A proline at the start of a helix was the landmark of the binding site on PurS, a subunit of bacterial phosphoribosylformylglycinamidine synthase. In the starting design, a helical minibinder of 71 residues, a tryptophan, a methionine and a phenylalanine gathered around its ring. All structures, and all verdicts on whether a mutation strengthened or weakened binding, were computed rather than measured.

Target sequence: MKAIVNIYLKEGVLDPQGKAVHHALQQLGFRNVEDVRVGKQIVLQLSGTMSEEEAKKEVEQMCEKLLANTVIEDYDIEIVR

Starting binder: SGRLHRIVRNWAIAYKKLARTGDQEEMEEAFDDLGNYADEVGDISILLKYAFEVPNATDEELEELIEEARN

The binder's first two helices met that proline, Pro16, and neighbouring target loops, while its third lay along the target helix from Gln17 to Gln27. Each mutant was made from, and compared with, the best design so far, called the parent sequence.

## Mutant 1: Asn56Asp

The Asn56Asp mutant's affinity was estimated to be higher than that of the starting design. In binder helix 3, Asn56 had only grazed target Gln17, and the aspartate found no lasting partner. Elsewhere, binder Gln24 and Glu28 replaced Met27 against target Leu14, binder Leu48 reached target Val21, and binder Leu18 eased away from target Val13 and Ile72. The negative charge may have suited nearby target Lys40, but no direct contact explained the gain. Asp56 was carried forward.

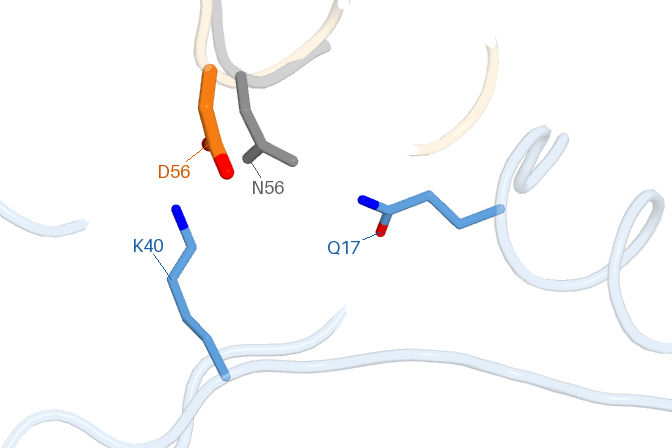
Asn56Asp near target Gln17 and Lys40, with the old side chain in gray, the new one in orange and target residues in blue. Throughout, dashed lines are the polar contacts of just the one model drawn; the discussion ignores those that don't recur across predictions.

## Mutant 2: Ala19His/Leu48Trp

Introducing Ala19His/Leu48Trp gave much looser predicted binding. The backbone of Ala19, in binder helix 1, had hydrogen-bonded to target Asn69, and Leu48, in helix 3, had rested on target Ala20 and Val21. The mutant could not be placed reliably on the target. Crowding by either larger ring was plausible, and the pair was discarded.

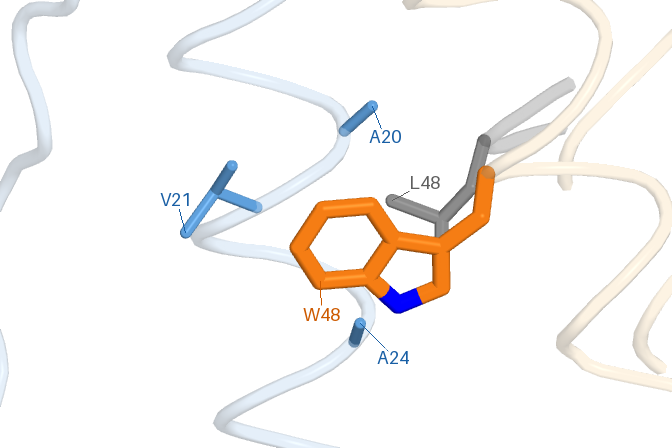
Leu48Trp with target Ala20, Val21 and Ala24.

## Mutant 3: Gln24Glu

Gln24Glu was a large predicted regression from the parent sequence. From a binder loop, Gln24 had hydrogen-bonded to the backbone of target Gly12 and Leu14 and leaned on Val13 and Leu14. Glutamate kept only the packing with Leu14. Though similar in shape, it cannot donate hydrogen bonds as an amide does, and its charge was probably unwelcome beside backbone carbonyls and nonpolar side chains.

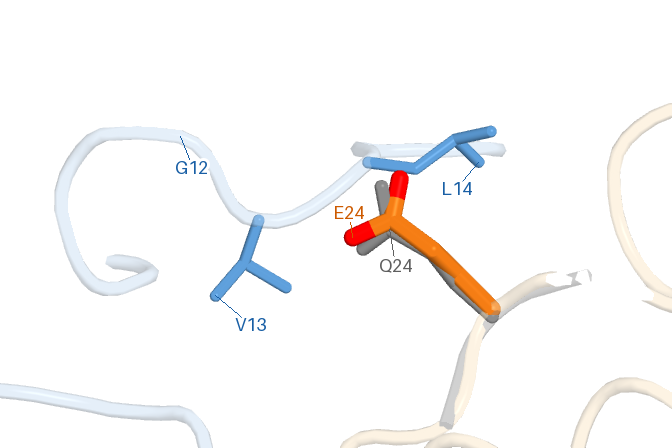
Gln24Glu beside target Gly12, Val13 and Leu14.

## Mutant 4: Trp11Phe

The estimated affinity of Trp11Phe fell far below that of the parent sequence. Trp11, in binder helix 1, had lain against target Pro16, and with phenylalanine no dependable complex emerged. Proline rings pack well on aromatic faces, so the broad indole may have provided coverage that a smaller ring could not.

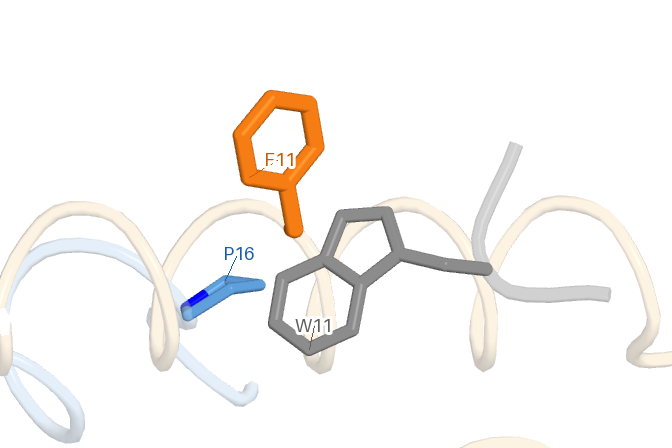
Trp11Phe, superimposed on the parent's bound arrangement, with target Pro16.

## Mutant 5: Ala51Leu/Phe52Leu

With Ala51Leu/Phe52Leu, modelled binding became much looser. In binder helix 3, Ala51 had just brushed the target, while Phe52 had covered target Gln17, Val21 and Val38. Both leucines met target Ala20, and Leu52 kept Gln17 but lost both valines. Lost aromatic reach was a likely cost, although added bulk at position 51 could also have contributed.

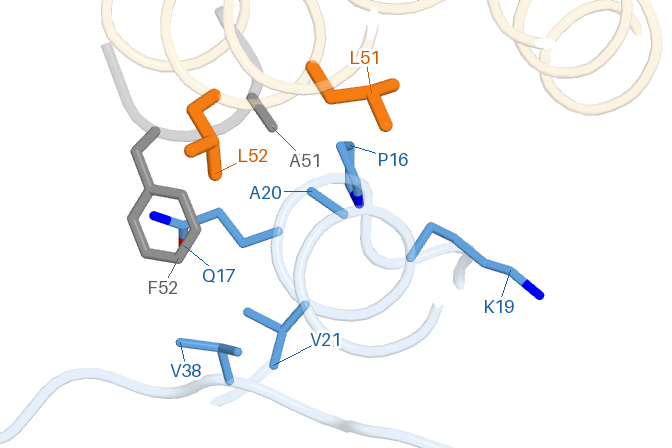
Ala51Leu/Phe52Leu with target residues including Gln17, Ala20, Val21 and Val38.

## Mutant 6: Gly22Phe/Phe52Ser

Gly22Phe/Phe52Ser marked a steep computed decline from the parent sequence. Gly22, in a binder loop, had sat at the fringe of target Val71 and Ile72. No trustworthy bound structure was obtained, so new contacts could not be read. Serine was presumably too small and polar to replace binder Phe52, and the loop may also have needed glycine's flexibility.

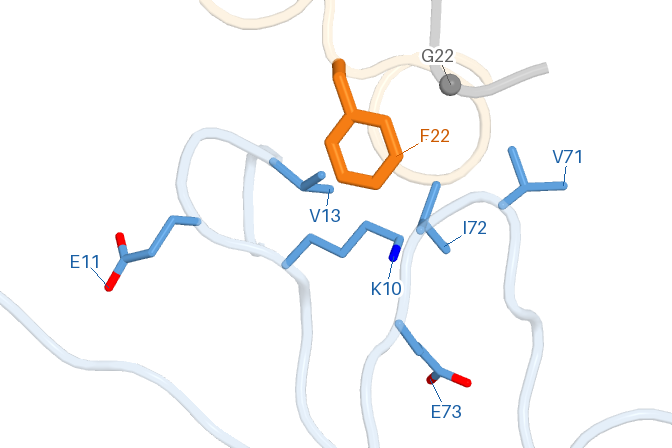
Gly22Phe, superimposed on the parent's bound arrangement, near target residues including Val13, Val71 and Ile72.

## Mutant 7: Ala30Gly

The Ala30Gly mutant's affinity was estimated to be lower than the parent's. Neither residue at this position in binder helix 2 held a contact with the target, and packing elsewhere showed both gains and losses. Glycine favors helices much less than alanine does, so the cost may have arisen within the binder's own fold.

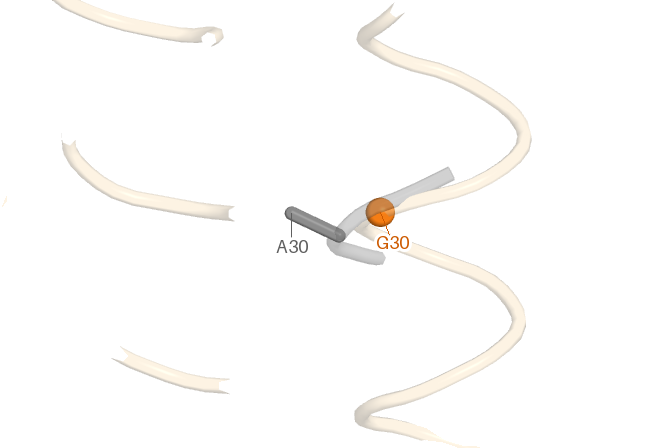
Ala30Gly, with no target residue close enough to be drawn.

## Mutant 8: Leu18Val

Introducing Leu18Val loosened predicted binding. Leu18, in binder helix 1, had skimmed target Val13, Leu14 and Ile72, and valine lay just as lightly on Val71 and Ile72. Among other shifts, binder Phe31 lost target Ala20. Valine's shorter reach and weaker helix preference offered possible explanations where these faint contacts did not.

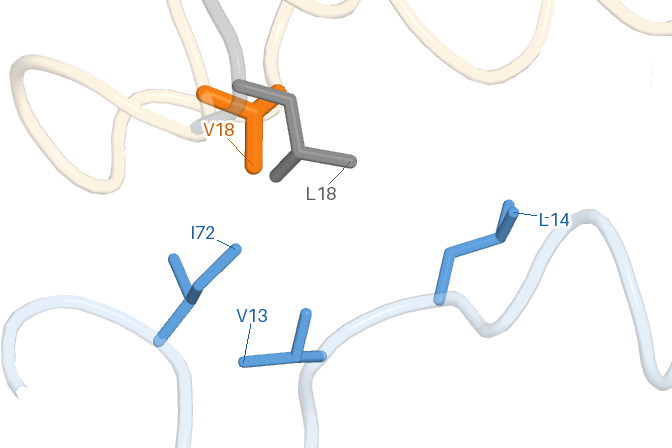
Leu18Val with target Val13, Leu14 and Ile72.

## Mutant 9: Leu48Phe

Leu48Phe was a predicted step back from the parent sequence. The ring kept the binder leucine's contacts with target Ala20 and Val21 and added Ala24, while binder Gln24 and Glu28 lost their packing on target Leu14. Touching more residues did not mean fitting better: a rigid ring on this small-residue surface may have shifted the rest of the binder.

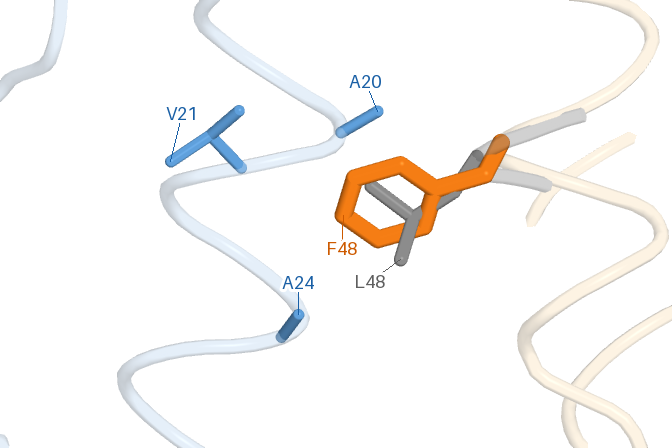
Leu48Phe against target Ala20, Val21 and Ala24.

## Mutant 10: Arg20Asn/Phe52Asp

Affinity for Arg20Asn/Phe52Asp was estimated to be far below the parent's. Position 20, in binder helix 1, remained marginal to target Val71. Binder Asp52 hydrogen-bonded to target Gln17 but gave up the packing on Val21 and Val38. A polar bond was probably poor compensation for that nonpolar cover, though the two mutations were not separated.

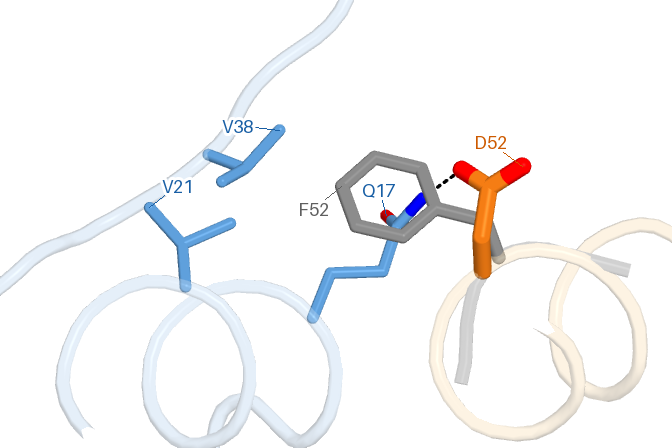
Phe52Asp with target Gln17, Val21 and Val38.

## Mutant 11: Arg20Met/Phe31Tyr

With Arg20Met/Phe31Tyr, binding was expected to weaken. Binder Met20, like the arginine, hardly reached target Val71. Phe31, in binder helix 2, had spanned target Pro16, Lys19 and Ala20. Tyrosine retained the latter two and hydrogen-bonded to their backbone, but left the proline. The hydroxyl may have drawn the ring out of place, although an effect of Met20 could not be excluded.

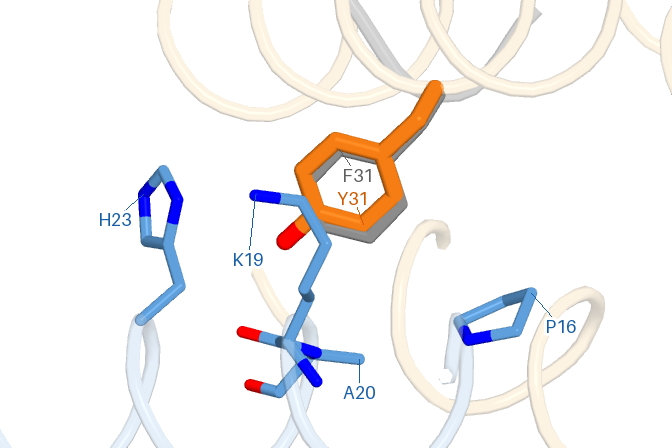
Phe31Tyr with target Pro16, Lys19, Ala20 and His23.

## Mutant 12: Gln24Phe/Leu48Trp

Gln24Phe/Leu48Trp registered as a large computed regression. Binder Phe24 lay on target Val13 and Leu14 without glutamine's hydrogen bonds. Binder Trp48 kept target Val21 but exchanged Ala20 for Ala24, and binder Phe31 slipped off target Pro16. The earlier Leu48Phe result cast suspicion on bulk at position 48, without establishing what Phe24 contributed.

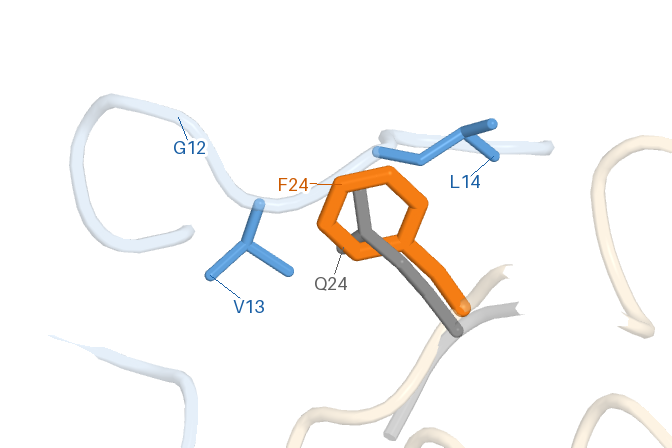
Gln24Phe beside target Gly12, Val13 and Leu14.

## Mutant 13: Ala19Leu/Pro55Ile

The Ala19Leu/Pro55Ile mutant's estimated affinity was much lower than the parent's. Binder Ala19 had bonded through its backbone to target Asn69, and Pro55, in helix 3, had lightly met target Gln17. The mutant's position on the target was too uncertain for contacts to explain the loss or assign it to either mutation.

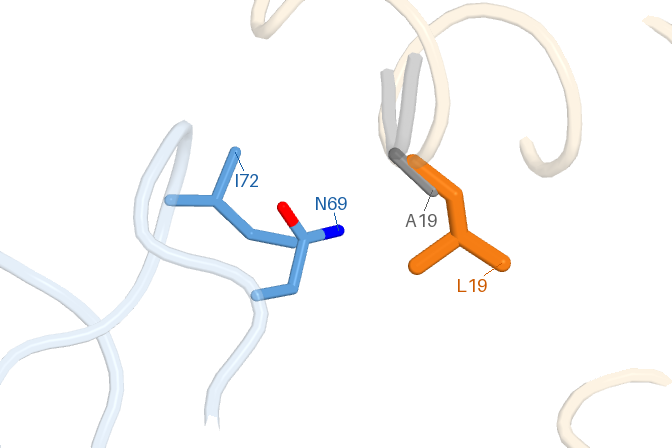
Ala19Leu with target Asn69 and Ile72.

## Mutant 14: Gln24Phe/Gly35Glu

Introducing Gln24Phe/Gly35Glu gave tighter predicted binding. Binder Phe24 again gave up hydrogen bonds while covering target Val13 and Leu14. In binder helix 2, where Gly35 had made no stable contact, glutamate both packed against target His23 and hydrogen-bonded to it. Binder Leu18 also reached target Pro16, and Met27 regained target Leu14.

A carboxylate is a good partner for histidine, and replacing glycine may have steadied the helix. Neither mutation was tested alone, so the credit belonged to the pair. Both joined Asp56 in the new parent sequence.

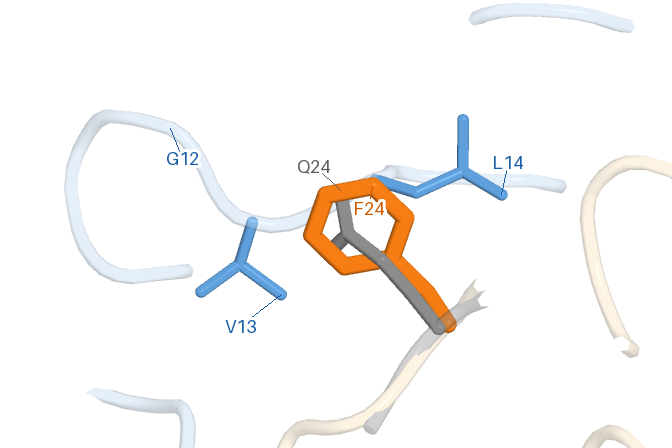
Gln24Phe with target Gly12, Val13 and Leu14.

## Mutant 15: Leu18Gly

Leu18Gly was a major predicted setback from the new parent. Binder Leu18 had now been resting on target Pro16, whereas glycine only grazed target Ile72. Despite some new contacts elsewhere, binder Met27 also left Pro16 and Phe31 left target Ala20. Removing the side chain probably loosened both the nonpolar cluster and helix 1.

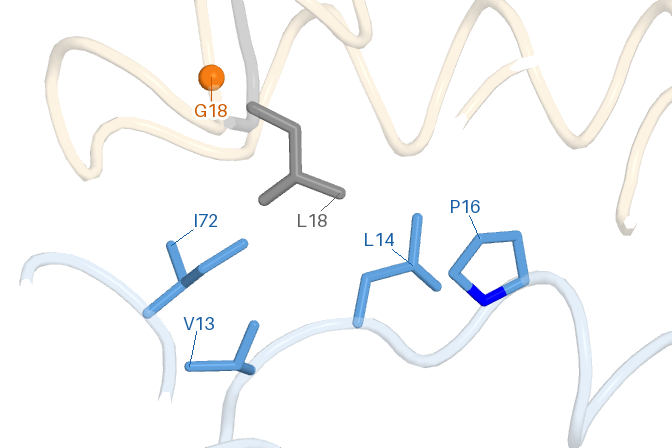
Leu18Gly with target Val13, Leu14, Pro16 and Ile72.

## Mutant 16: Ala30Gly

On this parent sequence, Ala30Gly was estimated to lower affinity greatly. Binder position 30 still had no steady target partner, yet binder Leu18, Met27 and Pro55 lost their respective contacts with target Pro16, Leu14 and Gln17. Such indirect losses were again consistent with a less stable helix.

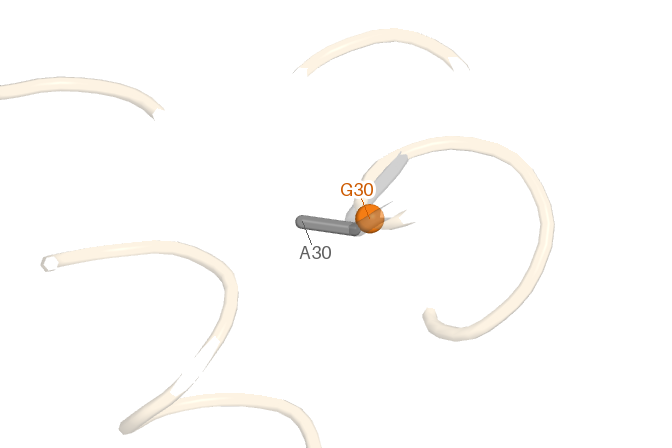
Ala30Gly in the binder, with no target residue near enough to show.

## Mutant 17: Ala19Leu

With Ala19Leu alone, modelled binding was looser. The hydrogen bond to target Asn69 survived, as it used the binder's backbone. The unchanged contacts did not explain the decline, and alanine was retained.

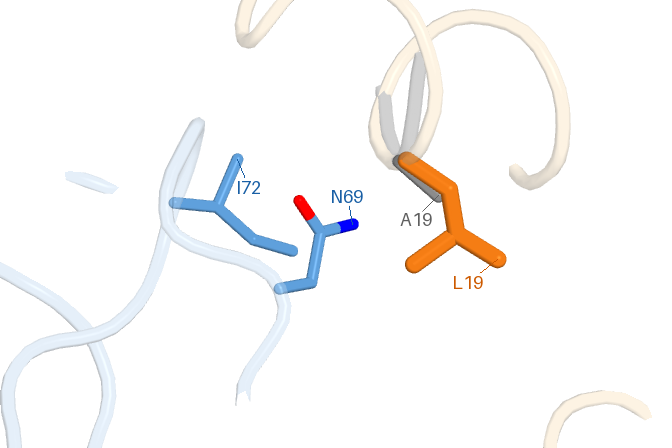
Ala19Leu near target Asn69 and Ile72.

## What the target favored

The best design overall carried Gln24Phe/Gly35Glu/Asn56Asp. It was predicted to bind far better than the starting design, and its interface was modelled with confidence.

Final binder: SGRLHRIVRNWAIAYKKLARTGDFEEMEEAFDDLENYADEVGDISILLKYAFEVPDATDEELEELIEEARN

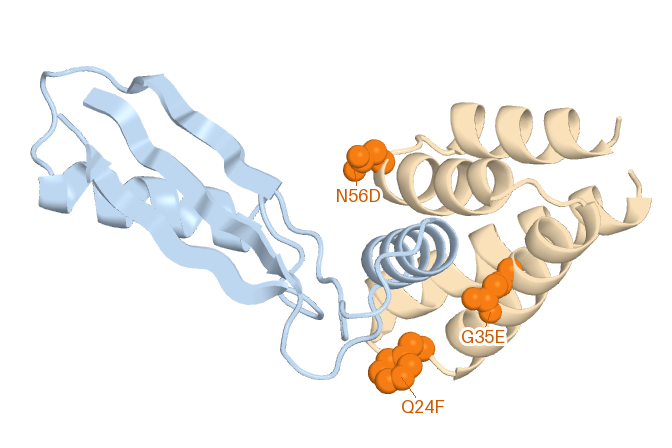
The final complex, with the target in pale blue, the binder in pale orange and side chains that differ from the start as orange spheres.

The predictions favored a nonpolar cluster around target Pro16, built from binder Trp11, Leu18, Met27 and Phe31. On the target helix, they preferred leucine to an aromatic ring at binder position 48, and every mutant lacking Phe52, which reached target Val21 and Val38, fared far worse. Toward the edges, they favored binder Phe24 on target Val13 and Leu14 together with Glu35, which joined binder Asp39 in bonding to target His23. They also preferred aspartate at binder position 56, and a small alanine at 19 beside target Asn69.

The changes to avoid, by the same predictions, were a negative charge at binder position 24, a smaller ring at 11, shorter side chains at 18, extra bulk at 19 or 48, and glycine at helical position 30, even though that residue lay away from the target.